The target is a cupin domain-containing protein from the Terrabacteria group, and the sequence used here may be just one domain of it. Its site is a surface of β-strands and adjoining loops, with hydrophobic side chains to pack against and backbone groups available for hydrogen bonding.

Target sequence: MTQIPEGVQSGWHYHPGEEVGYILAGTVEMHVKGREPVILAAGDGFLIPPRTPHNAKDVGPGTGQMLSVYLVDPTEPVSTLVDERSDEHSAWNG

Starting minibinder, 85 residues: SRERVLRRMREKAEEAAEEYNRENPDNYISVEVEPVYDKYGELIGATLYIYENGSKTPAFSAKMTSFDKYPGPNVQLSDGPFPFV

Predicted structure:
Amino acid sequence: MTQIPEGVQSGWHYHPGEEVGYILAGTVEMHVKGREPVILAAGDGFLIPPRTPHNAKDVGPGTGQMLSVYLVDPTEPVSTLVDERSDEHSAWNG
Amino acid sequence: SRERVLRRMREKAEEAAEEYNRENPDNYISVEVEPVYDKYGELIGATLYIYENGSKTPAFSAKMTSFDKYPGPNVQLSDGPFPFV
Repeated sequence: MTQIPEGVQSGWHYHPGEEVGYILAGTVEMHVKGREPVILAAGDGFLIPPRTPHNAKDVGPGTGQMLSVYLVDPTEPVSTLVDERSDEHSAWNG
Repeated sequence: SRERVLRRMREKAEEAAEEYNRENPDNYISVEVEPVYDKYGELIGATLYIYENGSKTPAFSAKMTSFDKYPGPNVQLSDGPFPFV
């Protein structure tokens, strides 16, 4: 069972395979590249496609808890951080 | 093998559900993992189903098919604060 402490975010990252999750407790704001952010609460599920940057934020109250399954090749890193904040913010400018 | 990955996915999802259910007696979940085959009968993935409180209609389901994209894919579950997501 995966946990995100209140007010914490995973940071932008991706996985080599699918991630499927189901929120068991708390409230998570899920940001996925190319999509509008969504608020997920207990009873909501999500799927992140392979190699798709995303960021999960616990927006509280309390700790986010979820069942998360990752279909990944064991020879690859499960998570790869994406350093997009400076470029996206600067280049877009509006 | 892909069958072993599927069996382990099922086992780990069931363990997570049991852990949650033990701590939440007024609301419980169950999980099912169903194999996904292509038109030639090859195992290419799995569908995860989540059921709440004895409902026969899934509260959530999602299909994972990337077995075809990765040689020997494996299932990982994270436990504890913030290792993935």

In the starting design, the binder's first helix lies against target L24, L67 and V69, while strands 2 and 3 cover target E18, V20, Y22 and G45 to L47. Strand 4 pairs with the backbone of target Y70 and V72, and the tail reaches target H13 and H54. All structures and effects described here come from computed predictions of the interface, not from measurements. Each round makes its swaps in the binder, starting from the best design so far.

Round 1 swaps A to S at position 59, in strand 3, and N to D at position 74, in strand 4. The modelled interface improves, and both swaps are kept. The serine stays against target Y22 and adds a hydrogen bond to it, a plausible source of the gain, though neither swap is tested alone. The aspartate preserves backbone pairing with target V72 but no longer rests on target P74.

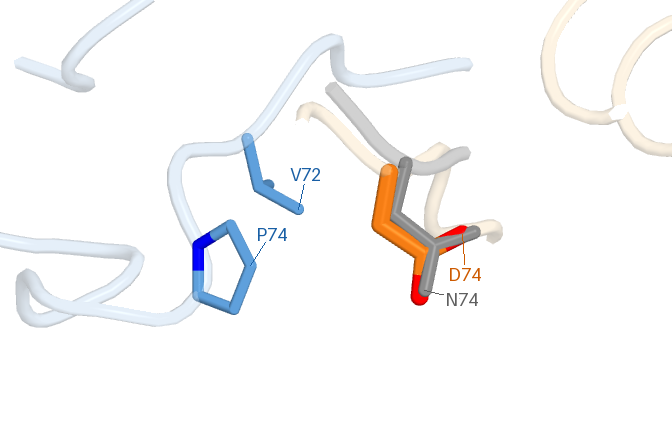
N to D at position 74 near target V72 and P74, with the old side chain gray, the new one orange and target residues blue. Dashes in these pictures mark polar contacts in a single prediction; the text goes by what most predictions agree on, which may be fewer bonds.

Round 2 combines F to R at position 60, in strand 3, with D to N at position 79, in strand 4. Predicted binding is far weaker, and the binder cannot be placed reliably. Binder F60 had covered target V20, Y22, G45 and F46, whereas binder D79 only grazed target M1. Putting a charge on that hydrophobic patch is the likelier cause.

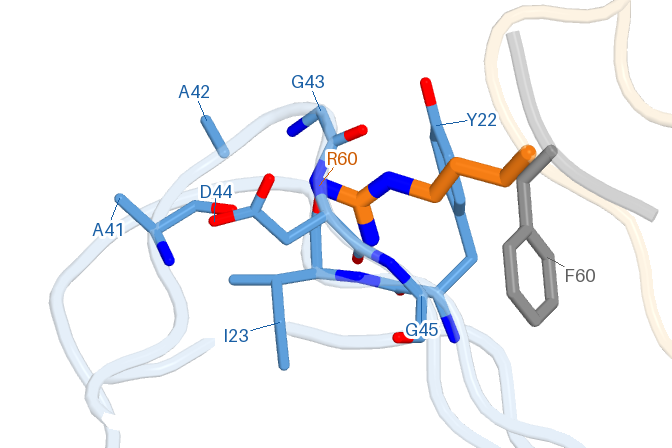
F to R at position 60, overlaid on the earlier pose, near target Y22, D44 and G45.

Round 3 tries A to Y at position 13, in the helix, and L to N at position 77, in strand 4. The pair is predicted to be damaging. The tyrosine reaches target L67 and V69 and hydrogen-bonds to the backbone of target V20, while the asparagine remains against target V69. A polar amide may suit that valine poorly, or the bulky ring may disturb neighboring packing.

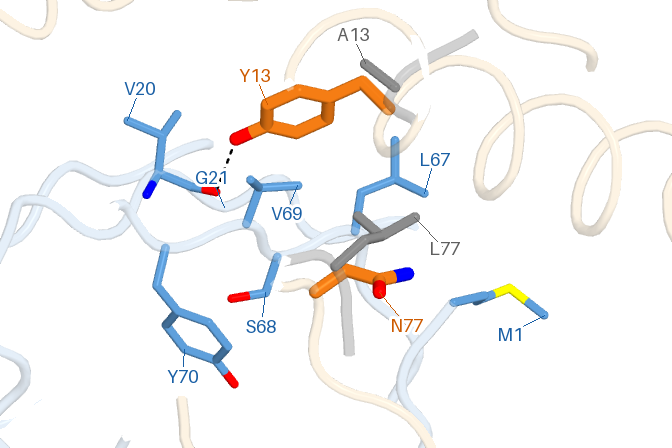
A to Y at position 13 and L to N at position 77, with target V20, L67 and V69.

Round 4 swaps L to M at position 77 and F to Y at position 82, in the tail. Predicted binding is essentially unchanged, and neither is adopted. Methionine keeps a nonpolar contact with target V69 and extends to target L67 and S68. Tyrosine reproduces the phenylalanine's contacts with target Q3, I4, P5 and V8.

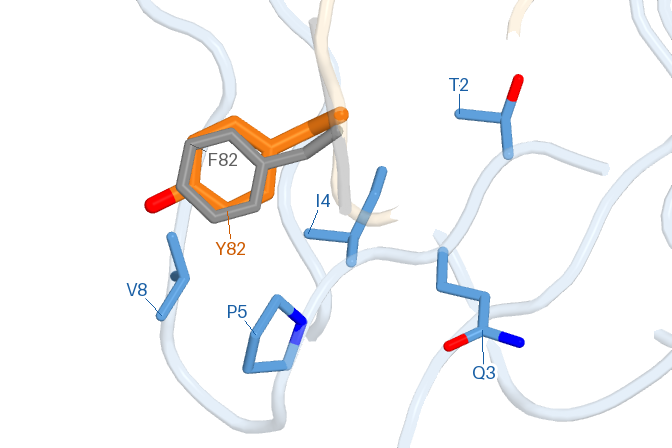
F to Y at position 82 beside target Q3, I4, P5 and V8.

In round 5, the swaps are V to L at position 5, in the helix, and A to Y at position 62, in strand 3. The modelled interface deteriorates sharply. Leucine settles against target L71, and tyrosine meets target V20 and L47 as alanine did. However, binder F60 loses target F46, and binder T65 loses its hydrogen bond to target E18. The large ring may be wedging strand 3 away.

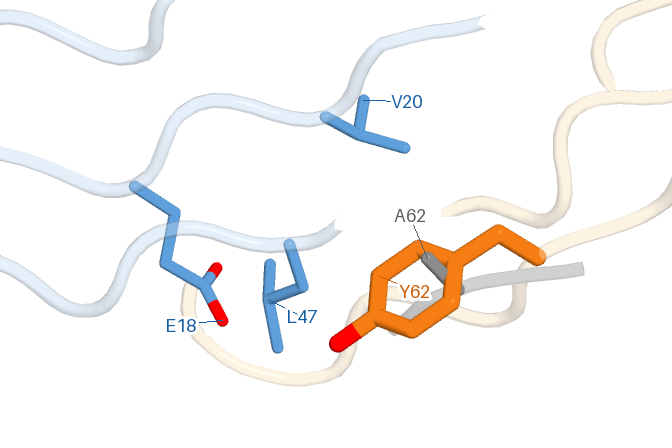
A to Y at position 62 among target E18, V20 and L47.

Round 6 makes two helix swaps, V to S at position 5 and Y to R at position 20. Predicted binding is weaker. Serine gives up the valine's glancing contact with target L71, while arginine retains target L24 but not M1. Binder I29 also leaves target L24, suggesting looser hydrophobic packing, although the cost cannot be assigned to either swap.

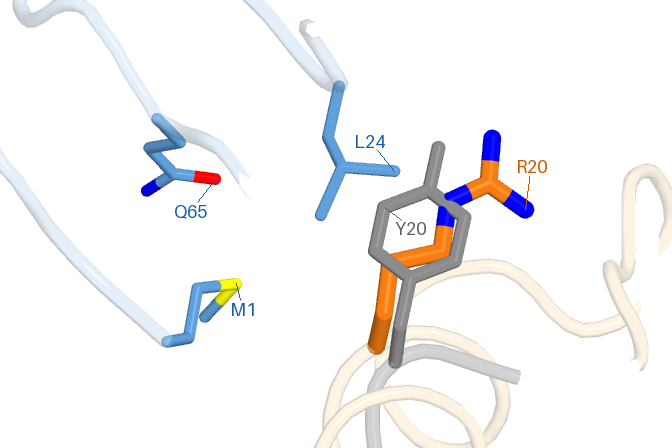
Y to R at position 20 with target M1, L24 and Q65.

Round 7 pairs M to I at position 9, in the helix, with Q to H at position 76, in strand 4. The modelled interface deteriorates. The shorter, branched isoleucine fails to reach target V69 as methionine did. Histidine lies against target Y70 without the glutamine's backbone pairing. Either loss could account for the result.

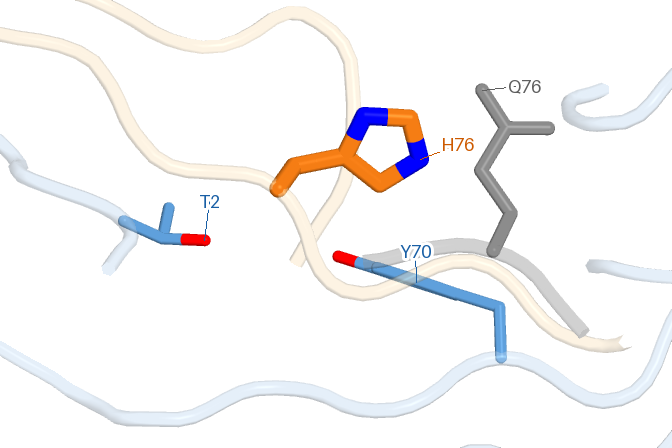
Q to H at position 76 near target T2 and Y70, with the old binder overlaid on the new pose.

Round 8 introduces E to I at position 52, in strand 2, and V to A at position 85, the last residue. Together they are predicted to be damaging. Isoleucine trades a hydrogen bond with target Y22 for nonpolar contact. Alanine keeps target H54 and M66, but loses the valine's packing with target T2, I4 and A56 and its backbone hydrogen bonds to target H13 and Y70. The smaller residue probably seats the tail less securely.

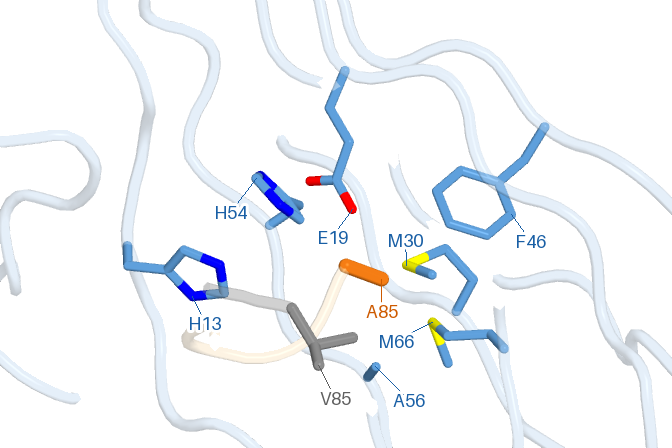
V to A at position 85 among target H13, H54, A56 and M66.

Round 9 swaps P to V at position 73 and D to S at position 79, both in strand 4. Predicted binding is stronger, and this becomes the best design so far. Both positions only brush the target before and after, but the pose shifts. Strand 4 now pairs in a new register: binder G72, D74, Q76 and S78 face target V72, Y70, S68 and M66, respectively. Valine favors β-structure and restores the backbone NH that proline lacks, so a more regular strand is a reasonable explanation, though the serine may contribute.

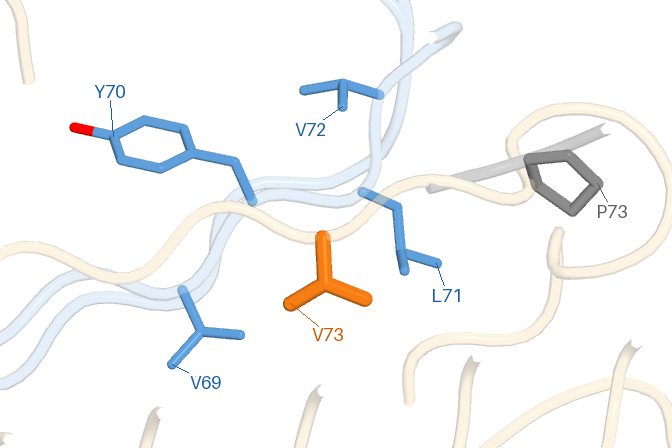
P to V at position 73 beside target V69 to V72, with the old binder overlaid on the new pose.

Round 10 tests F to K at position 60 and S to R at position 78, in strand 4. The pair is predicted to be severely damaging, and no dependable pose emerges. A charge again replaces the ring that lay on target Y22, G45 and F46, which suggests that this patch needs a hydrophobic partner. The arginine could also upset the backbone pairing that serine made with target M66.

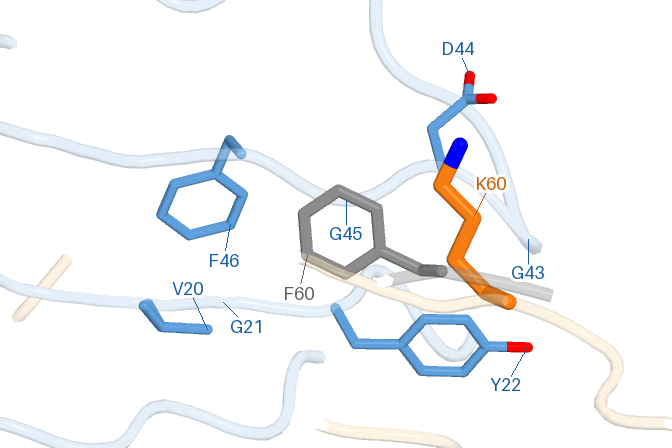
F to K at position 60 near target V20, Y22, G45 and F46.

Round 11 brings Y to H at position 20 and P to W at position 81, in the tail. Both are predicted to be tolerated, but bring no advantage and are not kept. Histidine holds target L24 and releases Q65. Where proline touched target G7 and V8, tryptophan contacts target V28, G64 and M66 and hydrogen-bonds to D58. Binder F82 loses target D58, so the tail may simply be exchanging contacts.

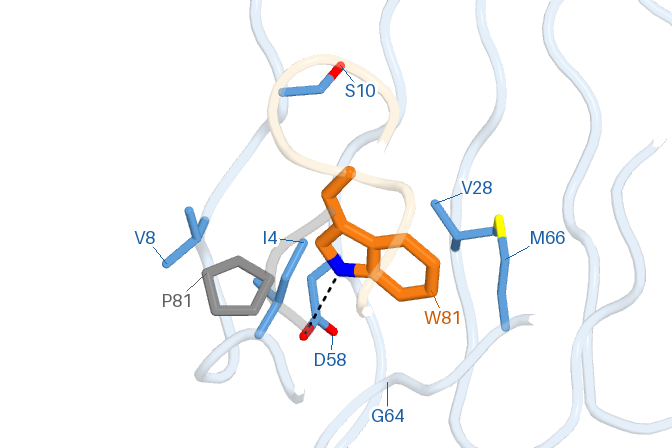
P to W at position 81 near target V28, D58 and M66, with the old binder overlaid on the new pose.

Round 12 swaps M to L at position 64, in strand 3, and D to P at position 74. Predicted binding is much weaker. Leucine retains target E18, V20 and L71 but loses V69 and Y70. Proline touches target P74, the backbone pairing with target Y70 disappears, and the pose moves. Proline cannot donate a backbone hydrogen bond, so a disrupted strand is a likely contributor.

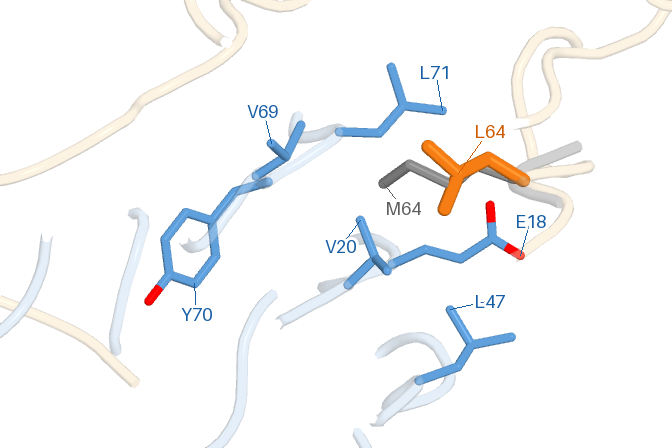
M to L at position 64 among target E18, V20, V69 and L71.

Round 13 combines G to S at position 72, in strand 4, with F to W at position 82. The modelled interface is about as good as before, and the swaps are set aside. Serine preserves backbone pairing with target V72 and adds packing there. Tryptophan makes no lasting contact, although phenylalanine had touched target V28, D58 and G64 to M66. The contacts do not explain why that loss costs so little.

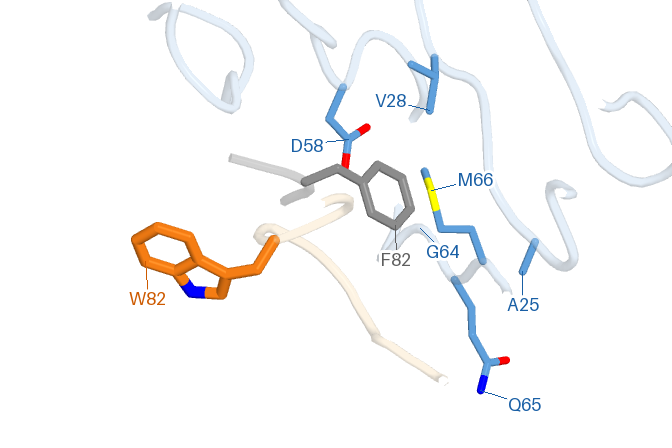
F to W at position 82 with target V28, D58, G64 and M66.

In round 14, F to W at position 67, in the loop after strand 3, accompanies Q to Y at position 76. The modelled interface deteriorates. Both positions keep their partners: target L71 for the first, and target S68 and Y70 for the second. Nearby, binder M9 loses target L71, and binder M64 and D74 stop packing against target Y70. The larger rings may displace their neighbors.

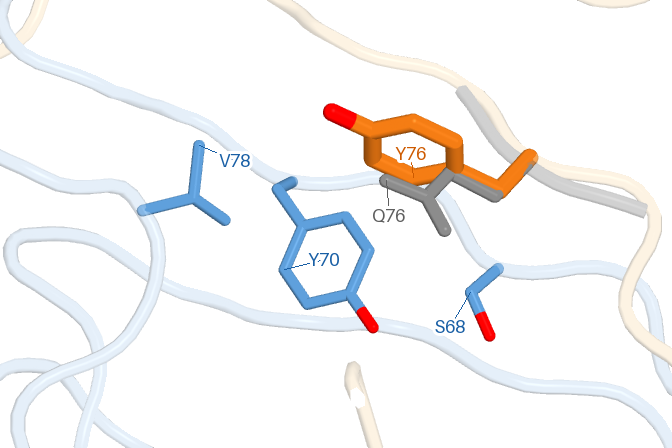
Q to Y at position 76 beside target S68, Y70 and V78.

Round 15 tries S to F at position 66, in the same loop, and Q to K at position 76. Predicted binding weakens. Phenylalanine gains contact with target L71 but cannot supply the serine's hydrogen bond to target E18. Lysine keeps backbone pairing with target S68 while leaving target Y70. Binder D68 also comes close to target D73, where repulsion between like charges may add to the cost.

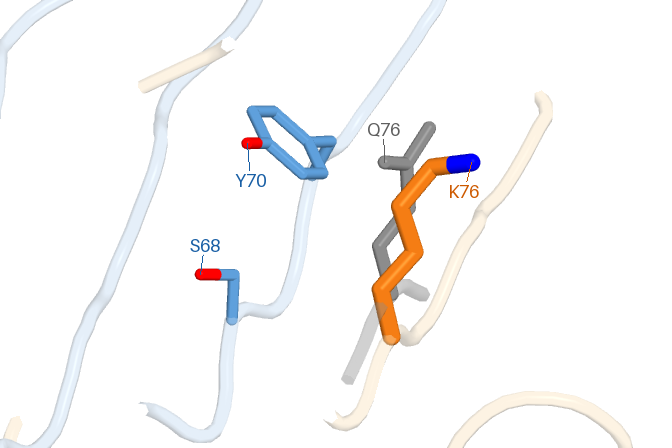
Q to K at position 76 with target S68 and Y70.

Round 16 swaps V to L at position 5 and D to I at position 74. The pair is predicted to be advantageous and is carried forward. Isoleucine retains the aspartate's backbone pairing and packing with target Y70 and also reaches target V72 and V78. A branched hydrophobic residue suits both the strand and those valines. Leucine has no persistent target contact, so isoleucine is the more likely contributor, though it is not tested alone.

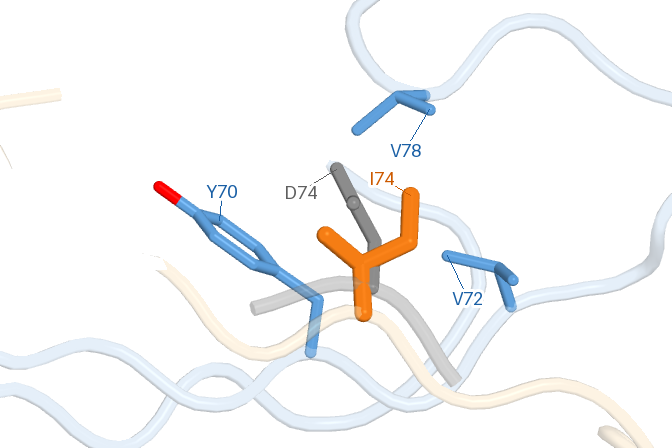
D to I at position 74 among target Y70, V72 and V78.

Round 17 pairs E to Y at position 52 with S to R at position 79. Predicted binding stays about level, leaving the best design so far in place. Tyrosine rests against target Y22 instead of hydrogen-bonding to it, and arginine gives up the serine's hydrogen bond to target Q65. These polar contacts seem replaceable, perhaps offset by added packing in the tail.

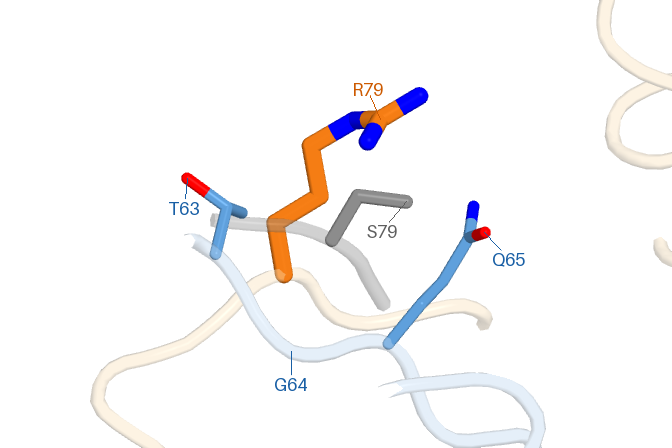
S to R at position 79 near target T63, G64 and Q65.

Round 18 makes the swaps Y to E at position 20 and K to H at position 63, in strand 3. They are predicted to be tolerated without benefit and are not retained. Glutamate still touches target L24, though no longer Q65, so an aromatic ring seems unnecessary there. Histidine, like lysine, sits at the fringe of the interface near target L47.

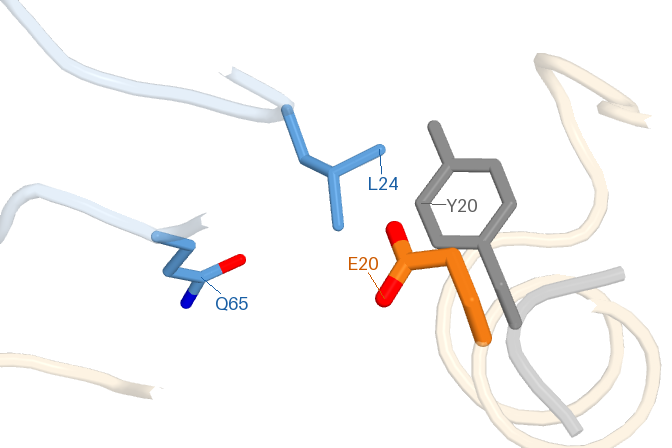
Y to E at position 20 beside target L24 and Q65.

The best design overall comes from round 16. It differs from the start by carrying L5, S59, V73, I74 and S79. Its interface is modelled with confidence, and its predicted binding is far stronger than that of the starting design.

Final sequence: SRERLLRRMREKAEEAAEEYNRENPDNYISVEVEPVYDKYGELIGATLYIYENGSKTPSFSAKMTSFDKYPGVIVQLSSGPFPFV

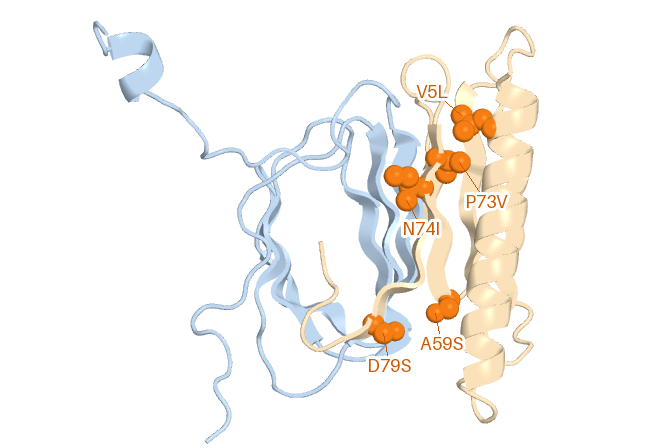
The whole final complex, with the target pale blue, the binder pale orange and side chains that differ from the start as orange spheres.

The predictions favor a binder that lays a regular β-strand along target G64 to V72, pairing through the backbone at binder positions 72, 74, 76, 78 and 80. Branched hydrophobic residues suit positions 73 and 74, and proline is best avoided at both. Glutamine is the safest choice at position 76, since every variant replacing it fares worse. Because swaps come in pairs, these preferences remain inferences.

Beside that strand, the predictions favor hydrophobic cover: phenylalanine at binder position 60 over target V20, Y22 and F46, a small residue at position 62, and flexible methionines at positions 9 and 64 against target V69 and L71. Serines at binder positions 59 and 66 offer hydrogen bonds to target Y22 and E18, and valine at position 85 appears to help seat the tail. Binder positions 20, 52, 63, 79, 81 and 82 accept at least some variation. The changes most clearly disfavored are a positive charge at position 60, bulk at position 62 and proline at position 74.